User: The target is a phage head completion protein from Eubacteriales.

Target sequence: MYIINPGEFKHRFELQELKIGIDVDNIPTKQLTTILMAKCRVRNNVASNKELDNGERTAITKIITARYPKHLVDFDVEDANRYKVLYNNKTYEVISMSNIREENKYLQINIGVTE

Starting minibinder sequence: SKEEEEKFFEEEIKDLEKLAKKLSPKNRKIIEILIEIAKKYKSIEILDIGYYVLILLEKEEKQ

Here is the predicted structure of the unmutated complex.
Amino acid sequence: MYIINPGEFKHRFELQELKIGIDVDNIPTKQLTTILMAKCRVRNNVASNKELDNGERTAITKIITARYPKHLVDFDVEDANRYKVLYNNKTYEVISMSNIREENKYLQINIGVTE
Amino acid sequence: SKEEEEKFFEEEIKDLEKLAKKLSPKNRKIIEILIEIAKKYKSIEILDIGYYVLILLEKEEKQ
Repeated sequence: MYIINPGEFKHRFELQELKIGIDVDNIPTKQLTTILMAKCRVRNNVASNKELDNGERTAITKIITARYPKHLVDFDVEDANRYKVLYNNKTYEVISMSNIREENKYLQINIGVTE
Repeated sequence: SKEEEEKFFEEEIKDLEKLAKKLSPKNRKIIEILIEIAKKYKSIEILDIGYYVLILLEKEEKQ
């Protein structure tokens, strides 16, 4: 049964992308650029540290659900390392993302902090 | 439901209007036109484009 409802999307977040740019000295640098401002549902993931079986300690602390950003032609849901999330004035790491049911309708973003 | 989707659409319009007030008058007009087009076609996708254009305009105004 499909239960995702845009009426639940009460919080605002920014999706940011790490891009390699060239500064004034022609030196490659990484820069964060906001690519999306949207509403979402936020659920707290209360510390079930189901970290990977192998030493990665990136804990998911929040689960964001939002509309899939169809207008972003270069968006790659499989490449979490390209992205960060700004929510409540705090920047979170994107641990993983999922195109829910592969429908291009809703996006789940698992975010957290690295210790 | 249709009612929740319409409410979501109207709320996104209001939020975009508020954000656009921070832009110069010329750039705010660009966003206002995009909002009118989104309303005319009842298109959340056009409104998504409006938010993206806002991001670009804010960046330009900061240099």

Expert: Every effect described here rests on how a predicted interface is rated, so structures and outcomes alike are computed, not measured.

User: What does D15E do in the binder's first helix?

Expert: It is predicted to destabilize the complex greatly. Binder Asp15 forms salt bridges with target Arg12 and Lys39. Glutamate keeps the charge and adds one carbon, but the design has no reliable pose to show what becomes of those bridges. The starting design remains the current lead.

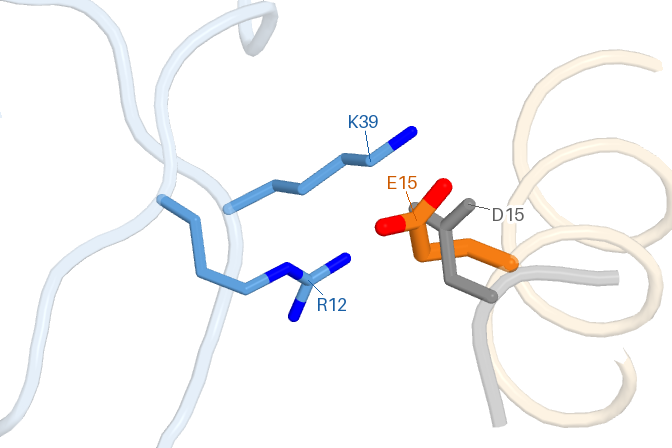
D15E beside target Arg12 and Lys39, with the old side chain gray, the new one orange and target residues blue. Only one of the repeated predictions is pictured each time, with dashes for its possible hydrogen bonds; a bond that most other predictions lack is treated as absent in the text.

User: What about E11D/I44K?

Expert: This design is expected to be a much weaker binder. In the current lead, Glu11 on helix 1 pairs with target Lys39, and Ile44 on helix 3 rests against target Arg67. The new contacts are uncertain. A shorter acid may fall short of Lys39, and lysine may repel Arg67, but the effects cannot be separated.

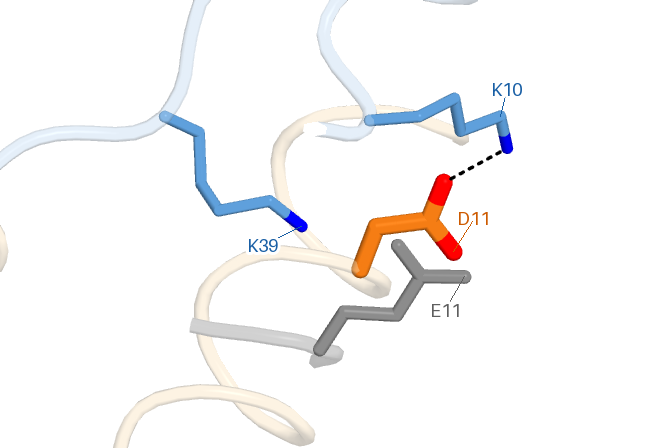
E11D with target Lys10 and Lys39.

User: And E45Y, on helix 3?

Expert: The change is predicted to be very damaging. Binder Glu45 only grazes target Lys70, and the tyrosine design cannot be placed with confidence. Losing an acid near that lysine may matter, though so faint a contact hardly explains the size of the effect.

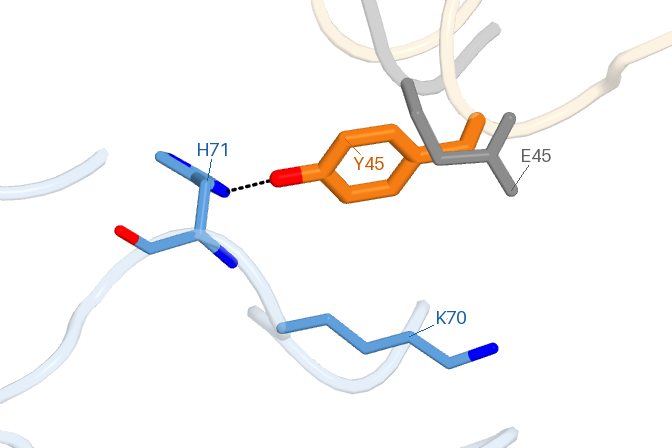
E45Y with target Lys70 and His71.

User: How does E12D/K59Q fare?

Expert: It underperforms badly in silico. Binder Glu12, on helix 1, bridges to target Arg12 and lies against Lys39, while binder Lys59, on helix 3, just brushes target Thr33. No dependable pose emerges. Shortening Glu12 is the likelier cause, but neither change is tested alone.

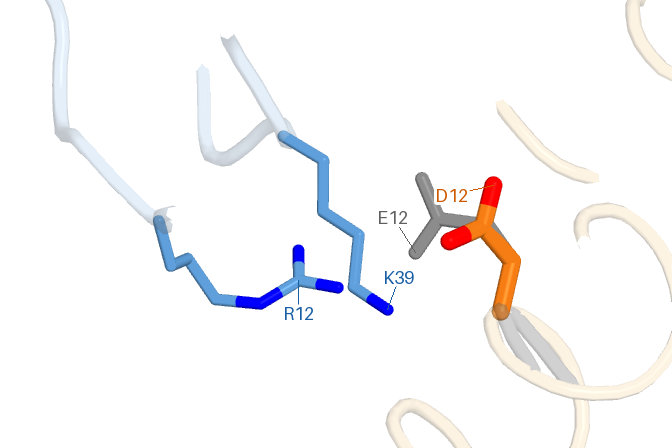
E12D laid onto the earlier design's pose, with target Arg12 and Lys39.

User: What happens with D48A?

Expert: It is predicted to weaken binding sharply. Binder Asp48, on helix 3, makes a salt bridge with target Arg67 and sits against His71. The resulting arrangement is uncertain, but alanine cannot form that bridge, which suggests the acid helps hold the helix on the target.

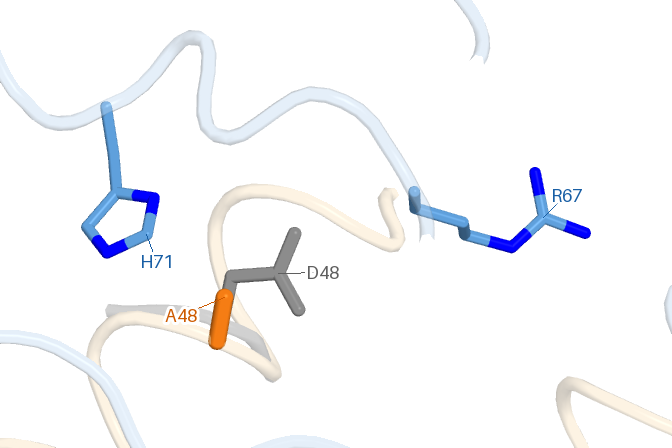
D48A with target Arg67 and His71.

User: And F8P/D48N?

Expert: The pair is predicted to destabilize the complex severely. Binder Phe8, on helix 1, nestles among target Pro6, Phe9 and Lys39. Proline removes the aromatic ring and tends to disrupt helices, while asparagine removes the charge facing target Arg67. Either could explain why the design finds no convincing pose.

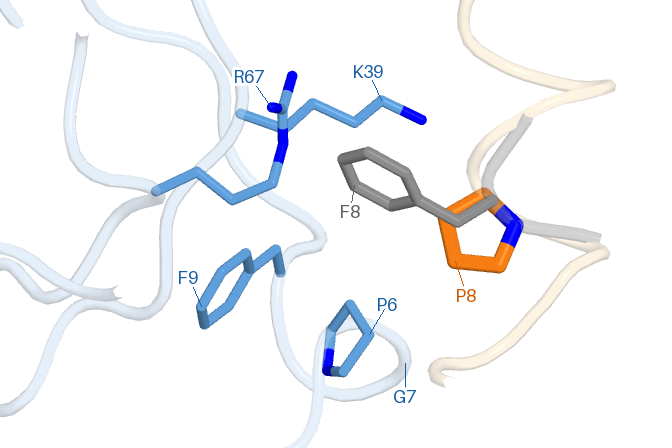
F8P laid onto the earlier design's pose, with target Pro6, Gly7, Phe9, Lys39 and Arg67.

User: What does E5I do?

Expert: A far weaker binder is expected. Binder Glu5, early in helix 1, has only a glancing contact with target Pro6, and the isoleucine design has no trustworthy placement. The contacts do not explain this result.

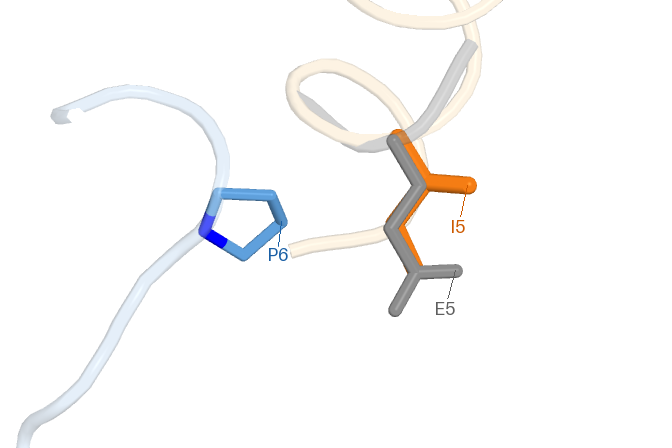
E5I laid onto the earlier design's pose, with target Pro6.

User: How about F8E/Y51F?

Expert: It underperforms the current lead in silico. Binder Glu8 gains a salt bridge with target Arg67 but gives up the ring's packing against Pro6, Phe9 and Lys39. On helix 3, binder Tyr51 lies against target Arg12 and Met37, whereas Phe51 keeps only Arg12. The new bridge apparently does not repay the lost packing.

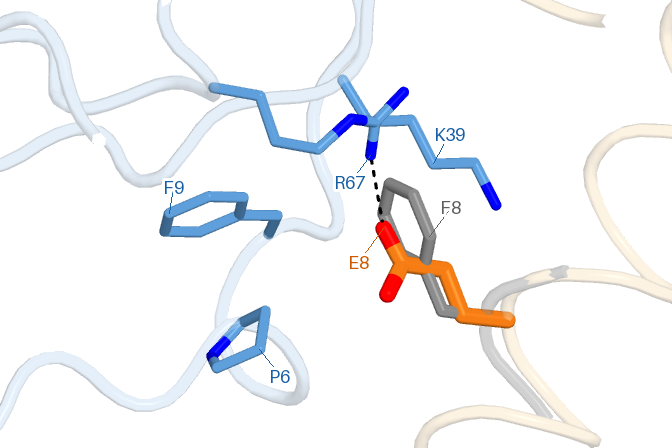
F8E with target Pro6, Phe9, Lys39 and Arg67.

User: And L19H, on helix 1?

Expert: It is predicted to be highly damaging. Binder Leu19 lightly touches target Met37, and with histidine the docking becomes uncertain. A polar ring may be a poor neighbor for the nonpolar methionine, or may disturb the binder's own packing.

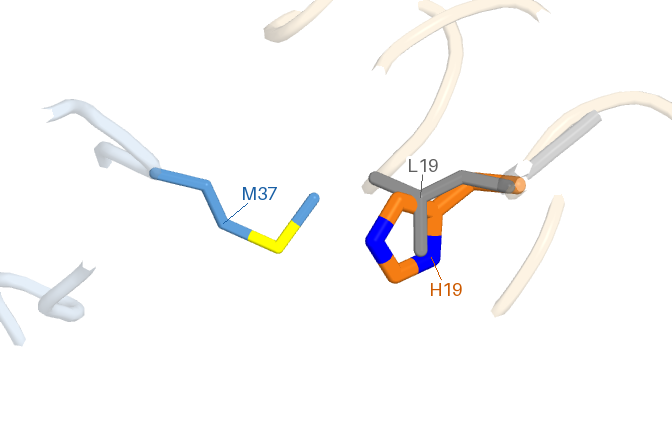
L19H laid onto the earlier design's pose, with target Met37.

User: What comes of F8K/Y51W?

Expert: Together they are predicted to weaken binding greatly, leaving no reliable pose. Lysine puts a positive charge where binder Phe8 meets target Pro6, Phe9 and Lys39, and tryptophan adds bulk where binder Tyr51 meets target Arg12 and Met37. Repulsion, lost packing and crowding are all plausible.

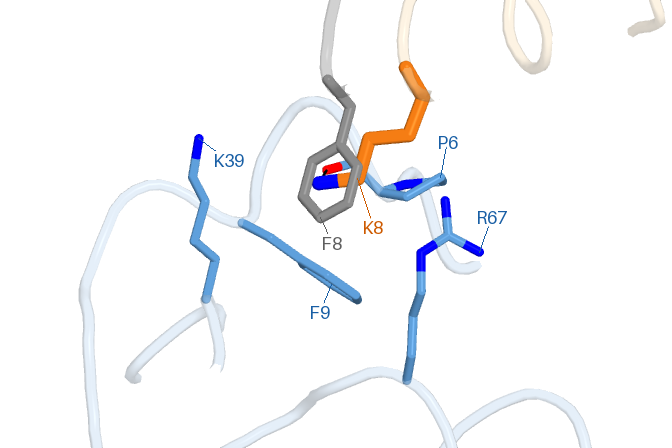
F8K with target Pro6, Phe9, Lys39 and Arg67.

User: What about L54F, on helix 3?

Expert: It is predicted to stabilize the complex, and this design becomes the current lead. Binder Leu54 scarcely reaches target Met37, but Phe54 settles against it, probably because the larger ring suits methionine's polarizable side chain. Binder Leu19 now also presses on Met37, and binder Glu45 bridges to target Lys70. In exchange, binder Asp15 loses its bridge to target Lys39, and binder Tyr51 its packing against target Arg12.

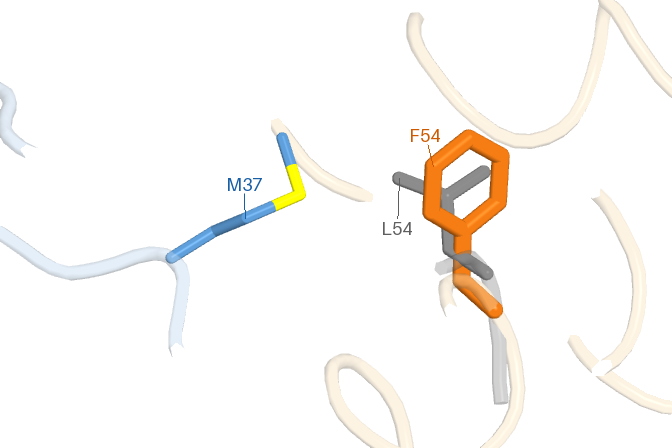
L54F with target Met37.

User: How does F8I/I49V do on top of that?

Expert: It underperforms by a wide margin in silico. In the current lead, Phe8 contacts target Pro6, Phe9, Lys39 and Arg67, while Ile8 keeps only Pro6. Binder position 49, on helix 3, skims target His71 either way. Packing also disappears between binder Asp15 and target Arg12, and from binder Leu19 and Phe54 onto target Met37. The missing ring is the likelier cause, though it is not isolated.

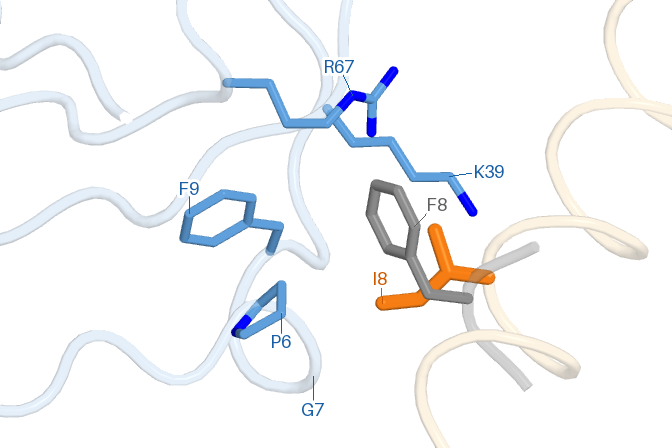
F8I with target Pro6, Gly7, Phe9, Lys39 and Arg67.

User: And D15E/E58R?

Expert: The pair is predicted to be advantageous, and joins L54F in the current lead. Binder Glu15 still lies against target Arg12 but lacks the salt bridge of Asp15, and binder Tyr51 loses a hydrogen bond to that arginine. On helix 3, binder Glu58 has no lasting target contact, whereas Arg58 grazes target Glu14, Thr34 and Met37.

A positive charge near Glu14 may help, but these contacts explain the gain poorly. D15E alone is predicted to be very damaging in the starting design, so either E58R compensates or the effect of D15E depends on its surroundings.

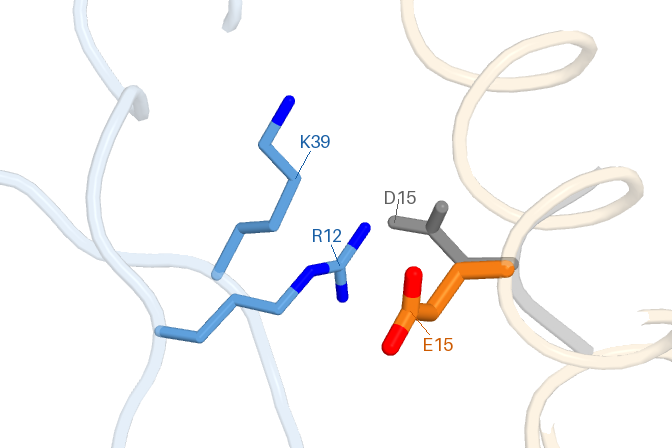
D15E with target Arg12 and Lys39.

User: What does E4N do?

Expert: It is predicted to weaken binding considerably. Binder Glu4, near the start of helix 1, hydrogen bonds to target Asn5 and rests on Gly7. Asn4 keeps just a faint touch on Asn5, suggesting that the shorter, neutral side chain lacks the reach or charge needed here.

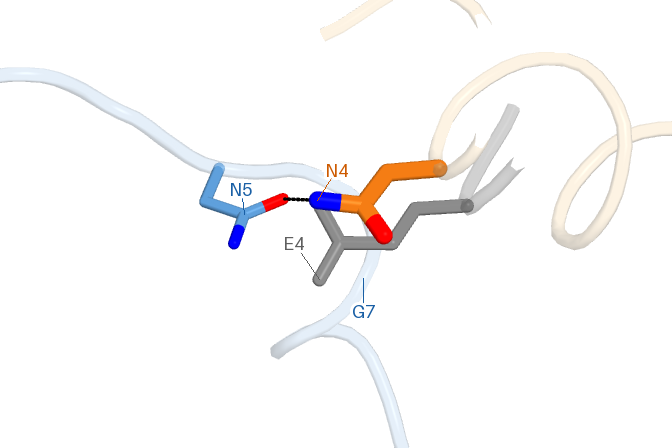
E4N with target Asn5 and Gly7.

User: How about E45D?

Expert: It is predicted to be tolerated, with no clear gain, so the current lead keeps Glu45. That residue only brushes target Lys70 in this lead, while Asp45 forms a salt bridge with it. Either acid seems to serve, unlike tyrosine, and an added bridge need not improve a design.

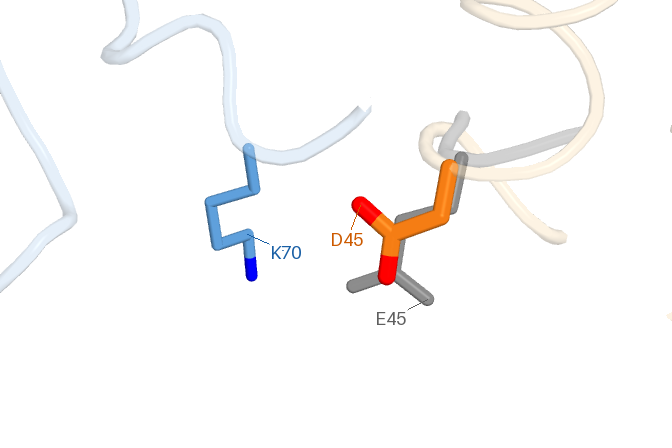
E45D with target Lys70.

User: And R58K?

Expert: This design is expected to be a weaker binder. Binder Lys58 keeps the charge but loses arginine's light contacts with target Glu14, Thr34 and Met37. Charge alone therefore seems insufficient, and arginine's longer reach and broad tip may matter.

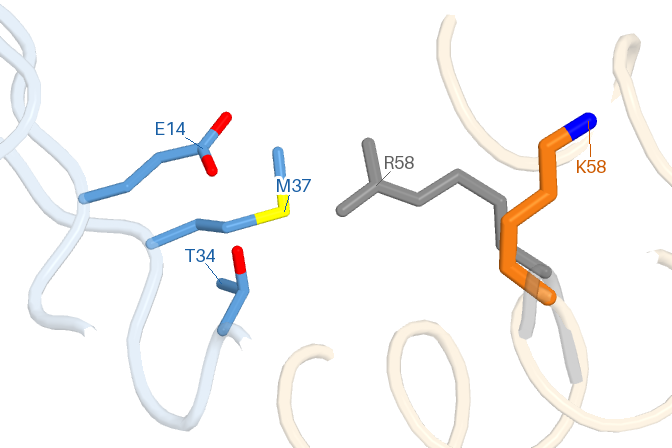
R58K with target Glu14, Thr34 and Met37.

User: What happens with E6I/I44L?

Expert: It roughly matches the current lead in silico and is not carried forward. Binder position 6, on helix 1, makes no persistent target contact with either residue. Binder Leu44 lies against target Arg67 as Ile44 does, so a similar nonpolar side chain appears adequate.

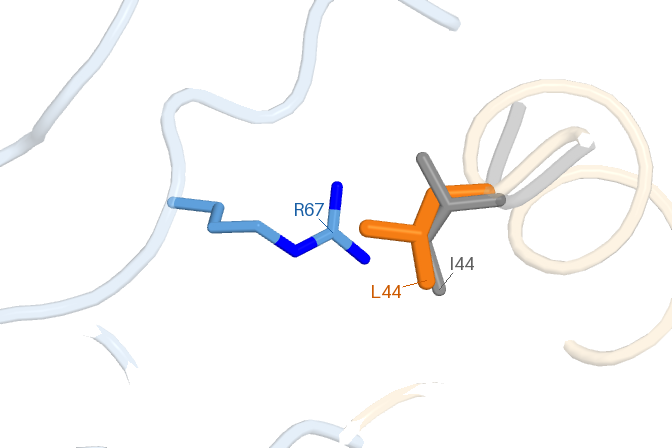
I44L with target Arg67.

User: What about F8L/I44L?

Expert: It is predicted to destabilize the complex greatly. Binder Leu8 retains target Phe9 and Lys39 but loses Pro6 and Arg67, while binder Leu44 preserves its own contact with Arg67. Since I44L is tolerated alongside E6I, F8L is probably responsible, with leucine unable to span the surface the ring covers.

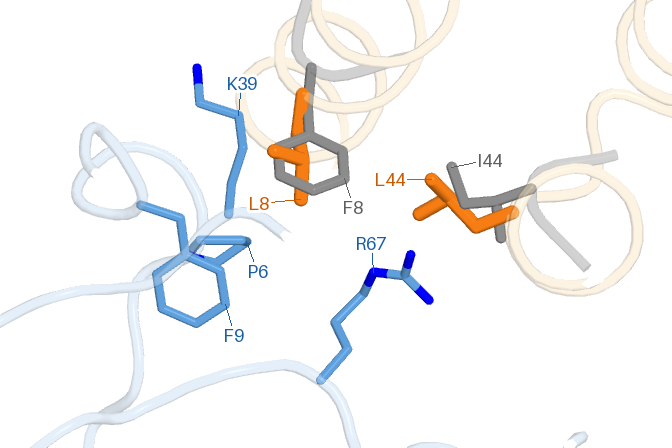
F8L/I44L with target Pro6, Phe9, Lys39 and Arg67.

User: Which design is best overall?

Expert: The one carrying D15E/L54F/E58R is expected to be a far stronger binder than the start, and its interface is predicted with confidence.

Final sequence: SKEEEEKFFEEEIKELEKLAKKLSPKNRKIIEILIEIAKKYKSIEILDIGYYVFILLRKEEKQ

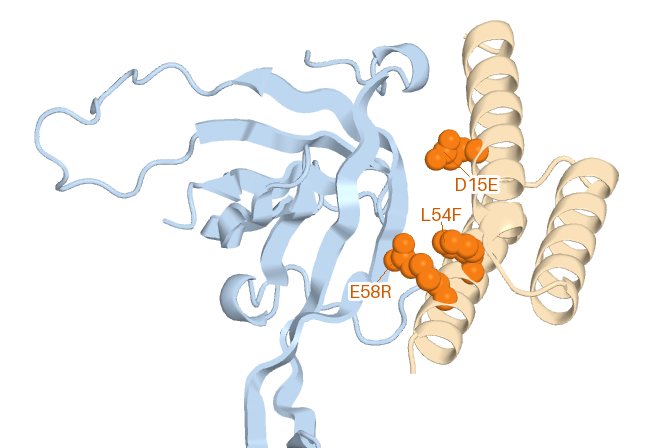
The whole final complex, with the target pale blue, the binder pale orange and side chains that differ from the start as orange spheres.

User: What does this target want from a binder?

Expert: The predictions favor aromatic packing flanked by acids that meet the target's basic residues. On binder helix 1, they favor Phe8 against target Pro6, Phe9, Lys39 and Arg67, with binder Glu4, Glu11 and Glu12 reaching target Asn5, Lys39 and Arg12, respectively. On helix 3, they favor isoleucine or leucine at 44 and aspartate at 48 against target Arg67, and either acid at 45 near target Lys70.

Around target Met37, the preferred binder residues are Leu19, Phe54 and, at the edge, Arg58 rather than lysine. Binder Tyr52 covers target His71 and Leu72, and binder Ile55 covers target Thr34, Leu36 and Met37, though neither position is varied.

The predictions argue against replacing binder Phe8, removing the acids at 4, 45 or 48, or putting histidine at 19. Shortening Glu11 or Glu12 also looks risky, although that evidence comes only from paired changes.